The target was the homeodomain-only protein-like sequence from Palaeoptera.

Target sequence: MSSSSGSIQSMSPPNMSPQRNVIQITAEQWDALEAQFAKVKNPHPTDLVLLAAEIGLDESDVQAWYTQRIAAWRRSQGLTPYSGRVD

Starting nanobody, numbered sequentially along the chain: QVQLQESGGGLVAAGGSLRLSCAASGNVSSDYAYGWYRQAPGKERELVASISSGGSTNYADSVKGRFTISRDNAKNTVYLAMASLKPEDTAVYYCAAGLSLDDPRTRRYFRVARYWGQGTQVTVSS

Predicted starting complex, target first:
């Protein structure tokens, strides 16, 4: 019996709150990132620095975004999401 | 290319409960995060609750302990269970969705609210 009630009580917010830095991207910033990604899957680091400056995001955030965006794209193509860099 | 349809709004007495639903259709991605926003007359639209692609949730302080967001990935549907409703919860409630990207290596979670539903009215009477 103790089934549903006990399990449900463990649904207090999971240990997620302190685990991640949530980065809210505006639609304009996200559109710019996606537009560049549509052109180049593995852009040169200098291009990412320029893009970050242009749209007002930290360079490291843009780099992290691209890394995960490539992984998501590879999952949709049936490839390994964490393959090494591809030029 | 993604469409969101809210339902479950209506008139309810103070202290009552409602459950809102948001059905997503079209080219929905498993990487979407969802959020519920609300806008009362003469006020700015505000985030009420959000749920990541991985299921982690976040709530506005004004609704913590009273509202619960959840998702059913098989049905591409997001819910907002609202309890202990107050007249100040009266608003049009909007479902929003957009891509999210989780970077566990640097503990970053990116999200955007790109698609929006038409809204559903919730009215709480005294």
């Amino acid at each position: 019996m103790s089934s549903s009630s006990g399990s449900i009580q463990s649904m207090s917010p999971p240990n997620m709150s302190p685990q991640r830095n949530v980065i809210q991207i505006t639609a304009e910033q996200w559109d710019a990132l996606e537009a560049q990604f549509a052109k180049v899957k593995n852009p040169h680091p200098t291009d990412l620095v320029l893009l970050a400056a242009e749209i007002g995001l930290d360079e490291s955030d843009v780099q992290a975004w691209y890394t995960q965006r490539i992984a998501a794209w590879r999952r949709s193509q049936g490839l390994t999401p964490y393959s090494g860099r591809v030029d | 290319q993604v469409q969101l349809q809210e339902s479950g709004g209506g008139l309810v007495a103070a202290g009552g409960s409602l459950r809102l639903s948001c059905a997503a259709s079209g080219n929905v991605s498993s990487d979407y995060a969802y959020g519920w926003y609300r806008q009362a007359p003469g006020k700015e639209r505000e985030l009420v609750a959000s749920i990541s692609s991985g299921g982690s949730t976040n709530y506005a302080d004004s609704v913590k302990g009273r509202f619960t967001i959840s998702r059913d990935n098989a049905k591409n549907t997001v819910y907002l269970a609202m309890a202990s409703l107050k007249p100040e919860d009266t608003a049009v409630y909007y479902c929003a969705a957009g891509l999210s990207l989780d970077d566990p290596r640097t503990r970053r979670y990116f999200r955007v609210a790109r698609y929006w539903g038409q809204g559903t009215q919730v009215t709480v009477s005294s």

All structures and binding effects were computational predictions, not experimental measurements.

## Variant 1

The binder received tyrosine in place of both Asp102 and Arg114, CDR3 residues that had formed salt bridges with the target's Arg20 and Asp31, respectively. In the prediction, the mutant looked like a step backward from the starting design. No reliable pose emerged, perhaps because neutral tyrosine could replace neither charge pair.

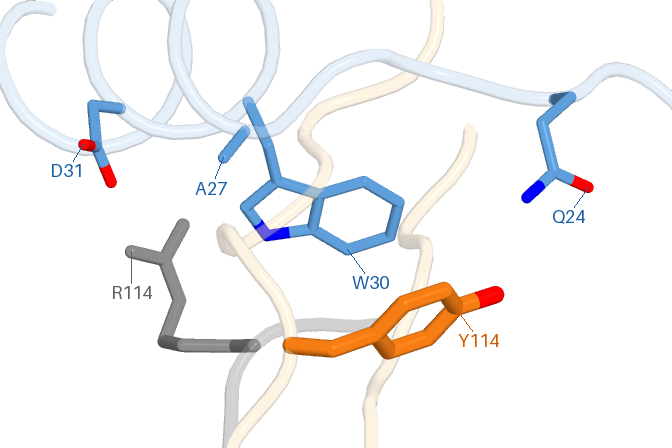
Tyrosine in place of Arg114, overlaid on the earlier pose near target Ala27, Trp30 and Asp31, with the old side chain gray, the new one orange and target residues blue. These views use one predicted model apiece and draw its polar contacts as dashes; only those that persist from model to model count as bonds in the text.

## Variant 2

Serine was put in place of Val112, which had rested against the target's helical Ala27 and Trp30. Predicted binding went up, making this the running best. Ser112 kept only the Trp30 contact, while the binder's Leu47 and Asn58 reached target Gln24 and Val22. The smaller side chain may have let the body of the nanobody settle closer.

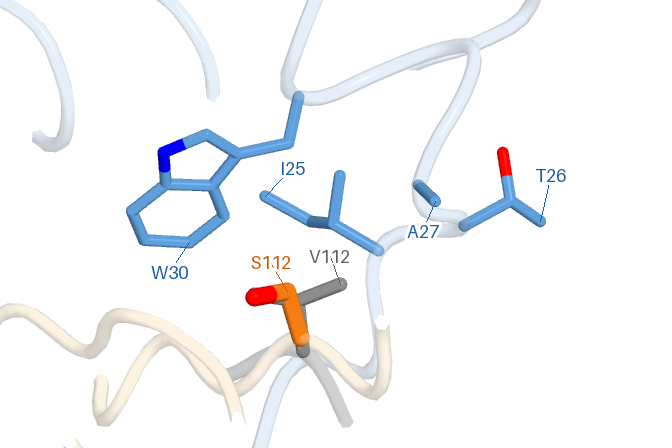
Serine in place of Val112, beside target Ala27 and Trp30.

## Variant 3

This variant had histidine in place of Asp103, which had hydrogen-bonded to target Gln68, and leucine in place of Arg111, whose backbone paired with target Ile23 and Ile25. The binder was predicted to hold the target more tightly, and both mutations were carried forward. His103 still touched Gln68, without the hydrogen bond. Leu111 kept the backbone pairing and packed against target Val22, a plausible hydrophobic gain, though neither mutation was tested alone.

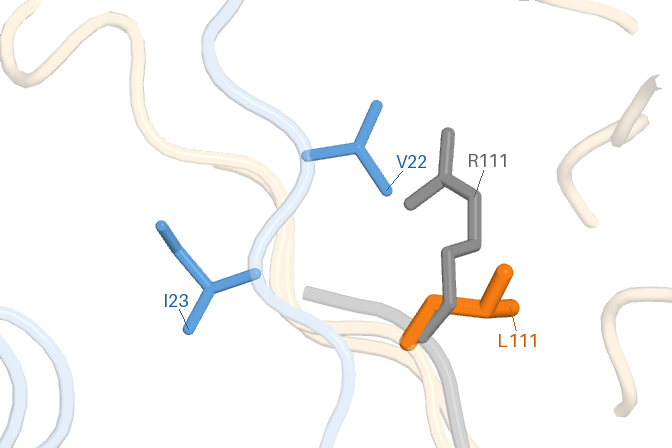
Leucine in place of Arg111, overlaid in the new pose beside target Val22 and Ile23.

## Variant 4

Lysine went in place of Asp102, the partner of target Arg20, and threonine in place of Arg107, whose backbone bonded to target Asn21. Together they reduced predicted binding. Both interactions disappeared, and Lys102 only grazed target Gln68. A positive charge was probably a poor match for Arg20.

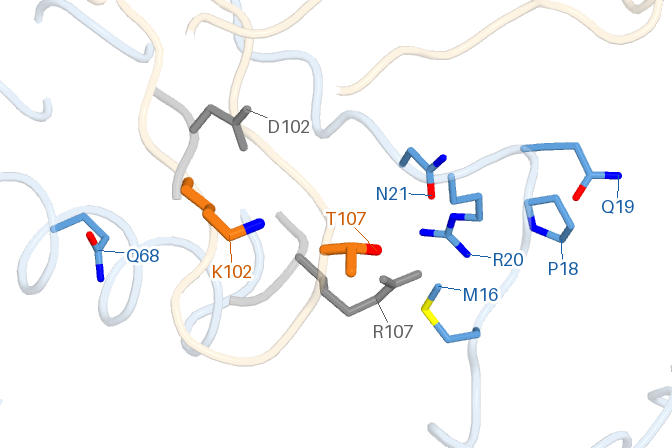
Lysine in place of Asp102 and threonine in place of Arg107, near target Arg20, Asn21 and Gln68.

## Variant 5

The mutations were phenylalanine in place of Tyr59 in CDR2 and proline in place of Thr106 in CDR3; neither original had touched the target consistently. The variant showed greatly reduced predicted binding. The new residues made no lasting contact either, but the pose shifted and the binder's His103 and Phe110 lost target Gln68 and Ile25, respectively. Proline may have distorted the loop.

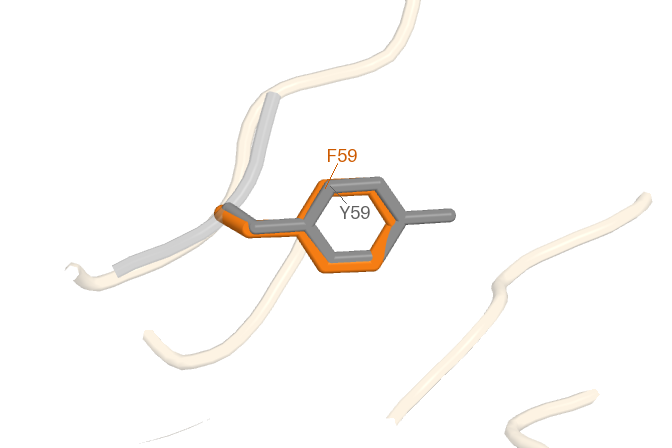
Phenylalanine in place of Tyr59, overlaid in the new pose, with no target residue close enough to draw.

## Variant 6

Glycine was put in place of Ser100, valine in place of Leu101 and glutamate in place of Arg107. Ser100 had brushed target Trp30, Leu101 had nestled among Trp30, Trp65, Gln68 and Arg69, and Arg107 had bonded to the Asn21 backbone. The modelled mutant looked like a large step backward. Most contacts survived, although Val101 lacked leucine's backbone bond to Gln68, so the contacts did not explain a loss this large.

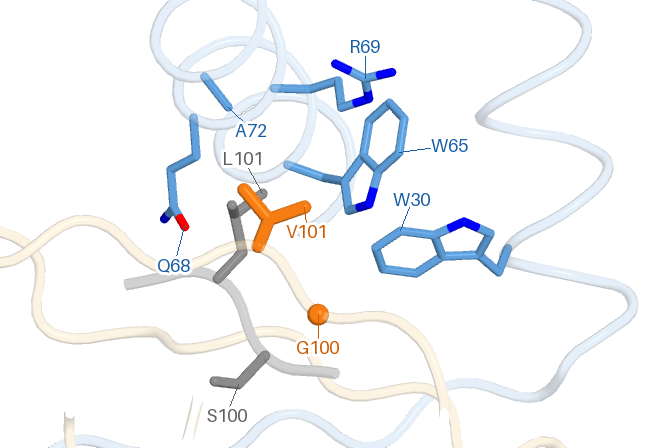
Glycine in place of Ser100 and valine in place of Leu101, near target Trp30, Trp65, Gln68 and Arg69.

## Variant 7

The binder received proline in place of Arg107 and lysine in place of Leu111, both of which had paired with the backbone of the target's Asn21–Ile25 strand. Predicted binding fell sharply. The binder adopted a different pose, with the pairing gone at both positions. Proline, which lacks a backbone NH, may have disrupted it, and lysine was probably a poorer neighbour for target Val22.

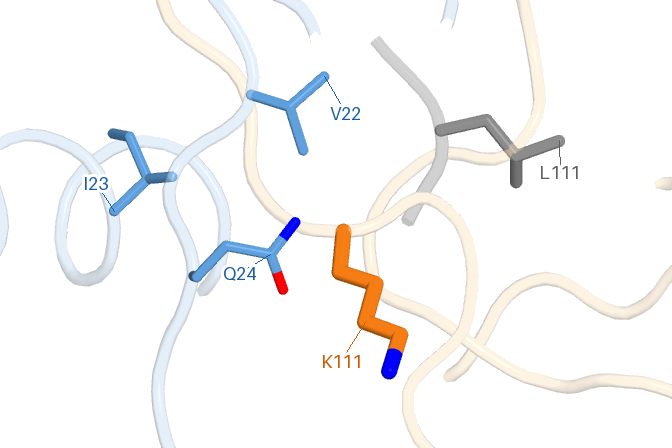
Lysine in place of Leu111, overlaid in the new pose near target Val22, Ile23 and Gln24.

## Variant 8

Histidine went in place of Phe110, which had lain among target Ile23, Ile25, Asp61, Ala64, Trp65 and Gln68. This single mutation was predicted to leave the binder far weaker. No dependable pose was found, suggesting that a smaller, polar ring could not fill this largely hydrophobic pocket between strand and helix.

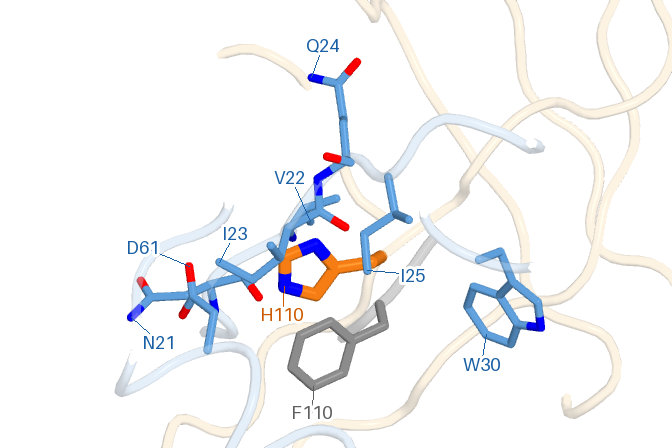
Histidine in place of Phe110, overlaid on the earlier pose near target Ile23, Ile25, Trp30 and Asp61.

## Variant 9

This variant had aspartate in place of Leu101, methionine in place of Phe110 and isoleucine in place of Ala113. The first two originals had both packed against target Trp65, while Ala113 had skimmed Ile25 and Ala27. The combination greatly reduced predicted binding. In a different pose, Asp101 bonded to target Gln68 and Tyr82, and the other two made only glancing contacts. A charge probably suited the tryptophan-lined patch poorly.

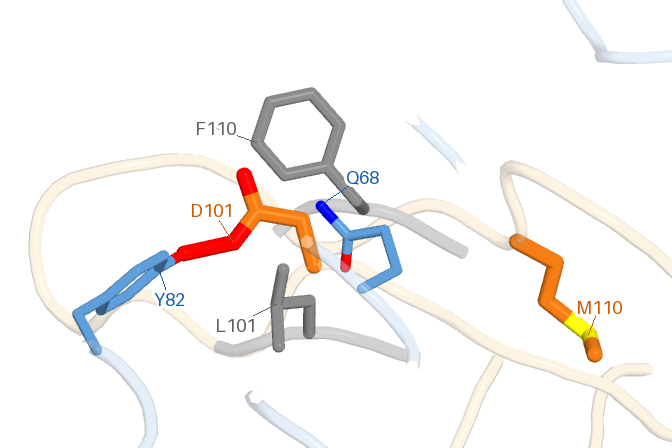
Aspartate in place of Leu101 and methionine in place of Phe110, overlaid in the new pose with target Gln68 and Tyr82.

## Variant 10

Tryptophan was put in place of Ser100, at the edge of target Trp30, and glutamate in place of Asp102, opposite Arg20. The variant showed much weaker predicted binding. The pose shifted, Trp100 gained no real packing, and Glu102 lost the salt bridge despite keeping the charge. Either added bulk or the longer acid may have been responsible.

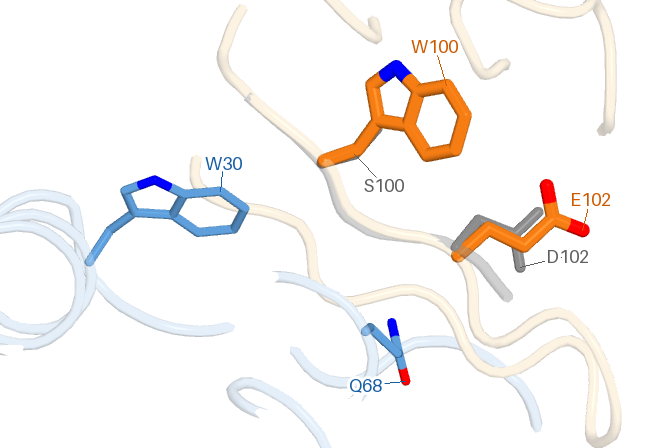
Tryptophan in place of Ser100 and glutamate in place of Asp102, overlaid in the new pose near target Trp30 and Gln68.

## Variant 11

The sole mutation was threonine in place of Ser100, which had only brushed target Trp30. In the prediction, this looked like a major setback. Thr100 touched Trp30 just as lightly, so the contacts offered no explanation; serine may have mattered to the loop's own shape.

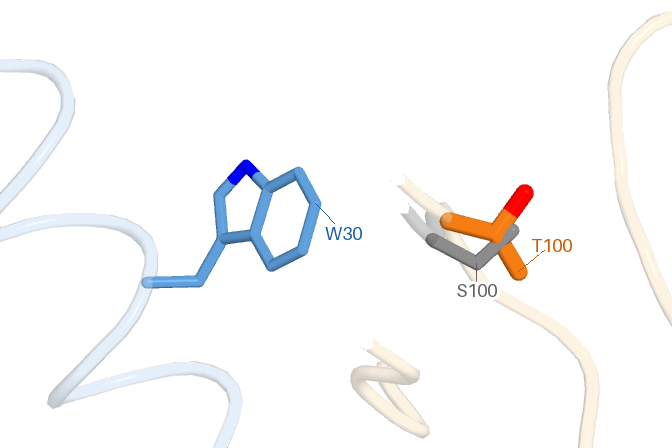
Threonine in place of Ser100, beside target Trp30.

## Variant 12

The binder received threonine in place of Ser56, isoleucine in place of Tyr109 and valine in place of Leu111. Ser56, in CDR2, had grazed target Arg20. The other two had paired with the target strand and packed against Val22, with Tyr109 also touching Arg20. Predicted binding rose, and all three mutations entered the running best.

The pairing held, Thr56 remained peripheral, and Val111 added contact with target Gln24. The binder's His103 traded Gln68 for hydrogen bonds to target Arg20 and Arg75. Isoleucine and valine are β-branched and favor extended backbones, which may have steadied the pairing, though no mutation could be credited individually.

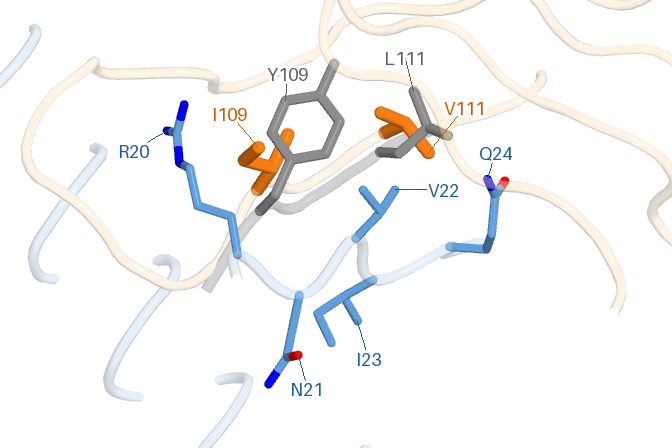
Isoleucine in place of Tyr109 and valine in place of Leu111, along target Arg20 to Gln24.

## Variant 13

Glutamate went in place of Thr106, which by now hydrogen-bonded to target Arg20, and methionine in place of the pocket residue Phe110. The binder was predicted to hold the target less tightly. Met110 kept most pocket contacts, but Glu106 retained only the backbone bond to Arg20, and the binder's His103 lost target Arg75. Those lost bonds or methionine's flexibility could have accounted for the decline.

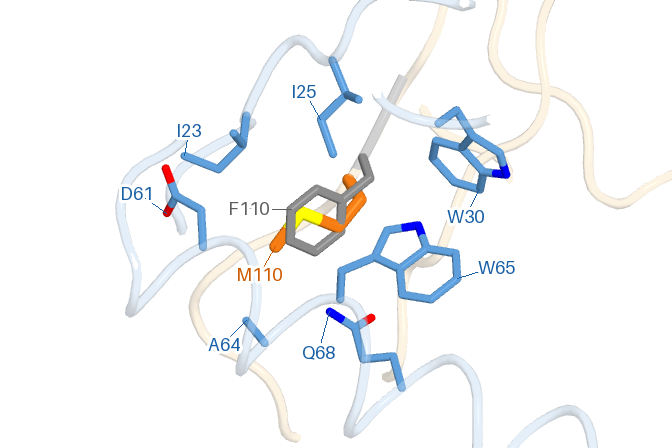
Methionine in place of Phe110, among target Ile23, Ile25, Trp30, Ala64 and Trp65.

## Variant 14

The mutations were glycine in place of Arg107, arginine in place of Val111 and valine in place of Ser112. The first two originals had paired with the target strand, and Ser112 had touched Trp30. The changes greatly reduced predicted binding. Val112 regained target Ala27, but the pose shifted, Gly107 lost Asn21 and Arg111 lost Gln24. Glycine may have loosened the loop, while the other mutations undid earlier changes.

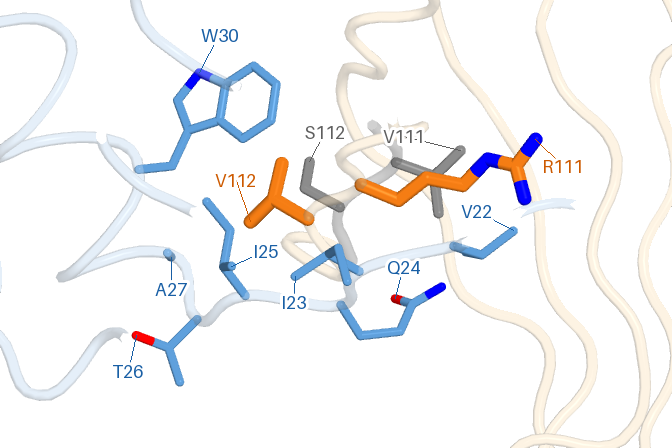
Arginine in place of Val111 and valine in place of Ser112, overlaid in the new pose near target Val22, Ala27 and Trp30.

## Variant 15

Leucine was put in place of Arg114, which had touched target Ala27 and formed the salt bridge with Asp31. The variant showed far weaker predicted binding. Leu114 made no lasting contact, and the pose shifted, costing contacts with target Val22 and Arg75. The salt bridge had probably anchored this end of CDR3.

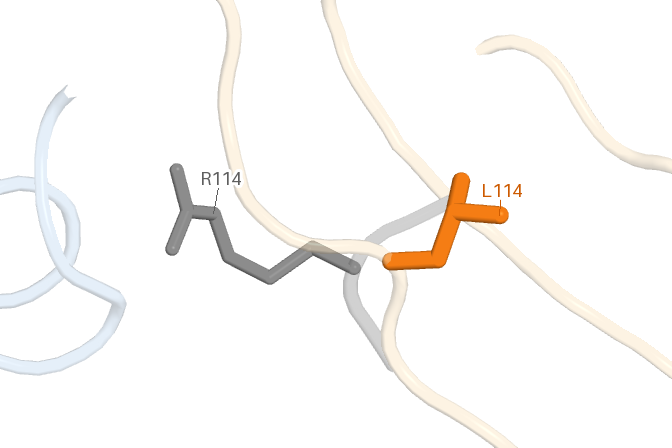
Leucine in place of Arg114, overlaid in the new pose, with no target residue close enough to draw.

## Variant 16

Arginine alone went in place of Val111, which had packed against target Val22 and Gln24. The modelled mutant looked like a step backward. Arg111 kept those contacts and the backbone pairing, and even added a hydrogen bond to Gln24. The contacts therefore did not explain the loss, which suggested a preference for a compact, nonpolar side chain.

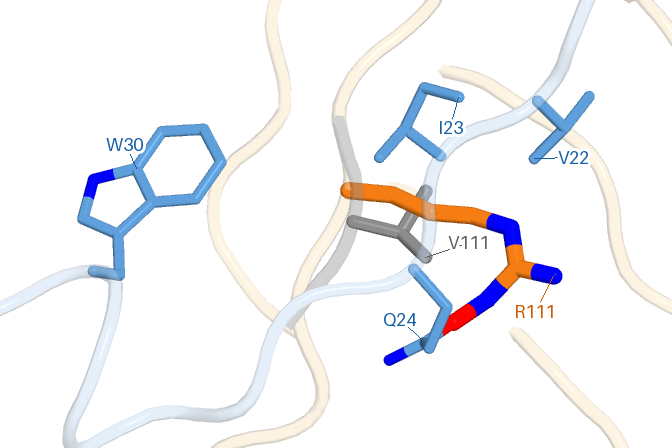
Arginine in place of Val111, beside target Val22, Ile23 and Gln24.

## Variant 17

This variant had threonine in place of Arg108 and tyrosine in place of Phe110. Arg108 had engaged target Ser60, Ala64 and Gln68 and formed a salt bridge with Asp61, which also bordered Phe110's pocket. Predicted binding dropped steeply. Tyr110 kept the packing and added hydrogen bonds to the target backbone, but Thr108 retained only its backbone bond to Gln68. Losing arginine's reach and charge was a likely cause, although a cost from burying the hydroxyl could not be excluded.

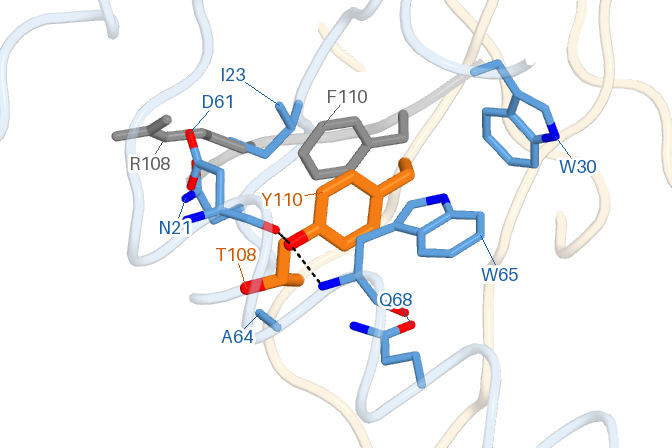
Threonine in place of Arg108 and tyrosine in place of Phe110, near target Ile23, Asp61, Ala64 and Trp65.

## Variant 18

Lysine was put in place of Ser100, at the margin of target Trp30. The binder was predicted to bind far less tightly, and no reliable pose emerged. Every variant that replaced this serine had fared poorly, whether the substitute was larger or smaller, pointing to a role in loop conformation.

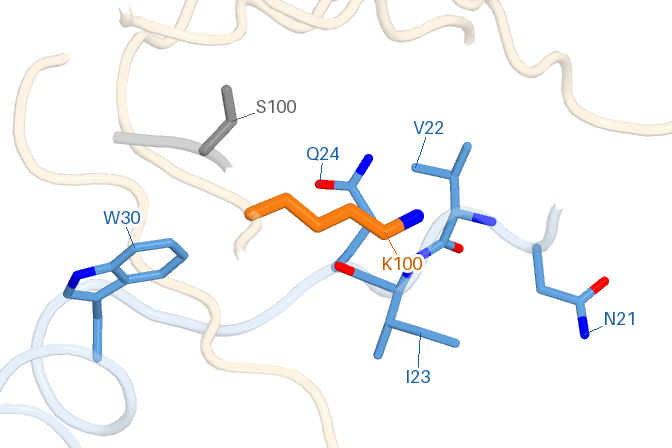
Lysine in place of Ser100, overlaid on the earlier pose near target Ile23 and Trp30.

## What the predictions favored

Variant 12 was the best overall, with a confidently modelled interface and far better predicted binding than the start. It carried threonine in place of Ser56, histidine in place of Asp103, isoleucine in place of Tyr109, valine in place of Arg111 and serine in place of Val112.

Final sequence: QVQLQESGGGLVAAGGSLRLSCAASGNVSSDYAYGWYRQAPGKERELVASISSGGTTNYADSVKGRFTISRDNAKNTVYLAMASLKPEDTAVYYCAAGLSLDHPRTRRIFVSARYWGQGTQVTVSS

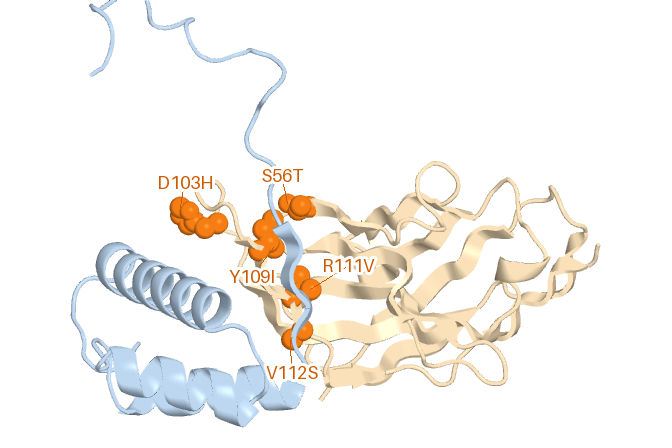
The final complex, with the target pale blue, the binder pale orange and side chains that differ from the start as orange spheres.

The predictions favored a CDR3 that paired its backbone with the target's Asn21–Ile25 strand through positions 107, 109 and 111. The best design had β-branched hydrophobic residues at 109 and 111, over target Val22, and a small serine at 112. The binder's Leu101 and Phe110 covered the hydrophobic surface around target Trp30 and Trp65. Charge pairs surrounded this core: binder Asp102, Arg108 and Arg114 met target Arg20, Asp61 and Asp31, respectively, while binder His103 and Thr106 added hydrogen bonds.

Single mutations argued against histidine at 110, arginine at 111, leucine at 114 and threonine or lysine at 100. Combined mutations argued, less directly, against replacing Asp102, Arg107 or Arg108, placing a charge at 101, or introducing proline at 106 or 107.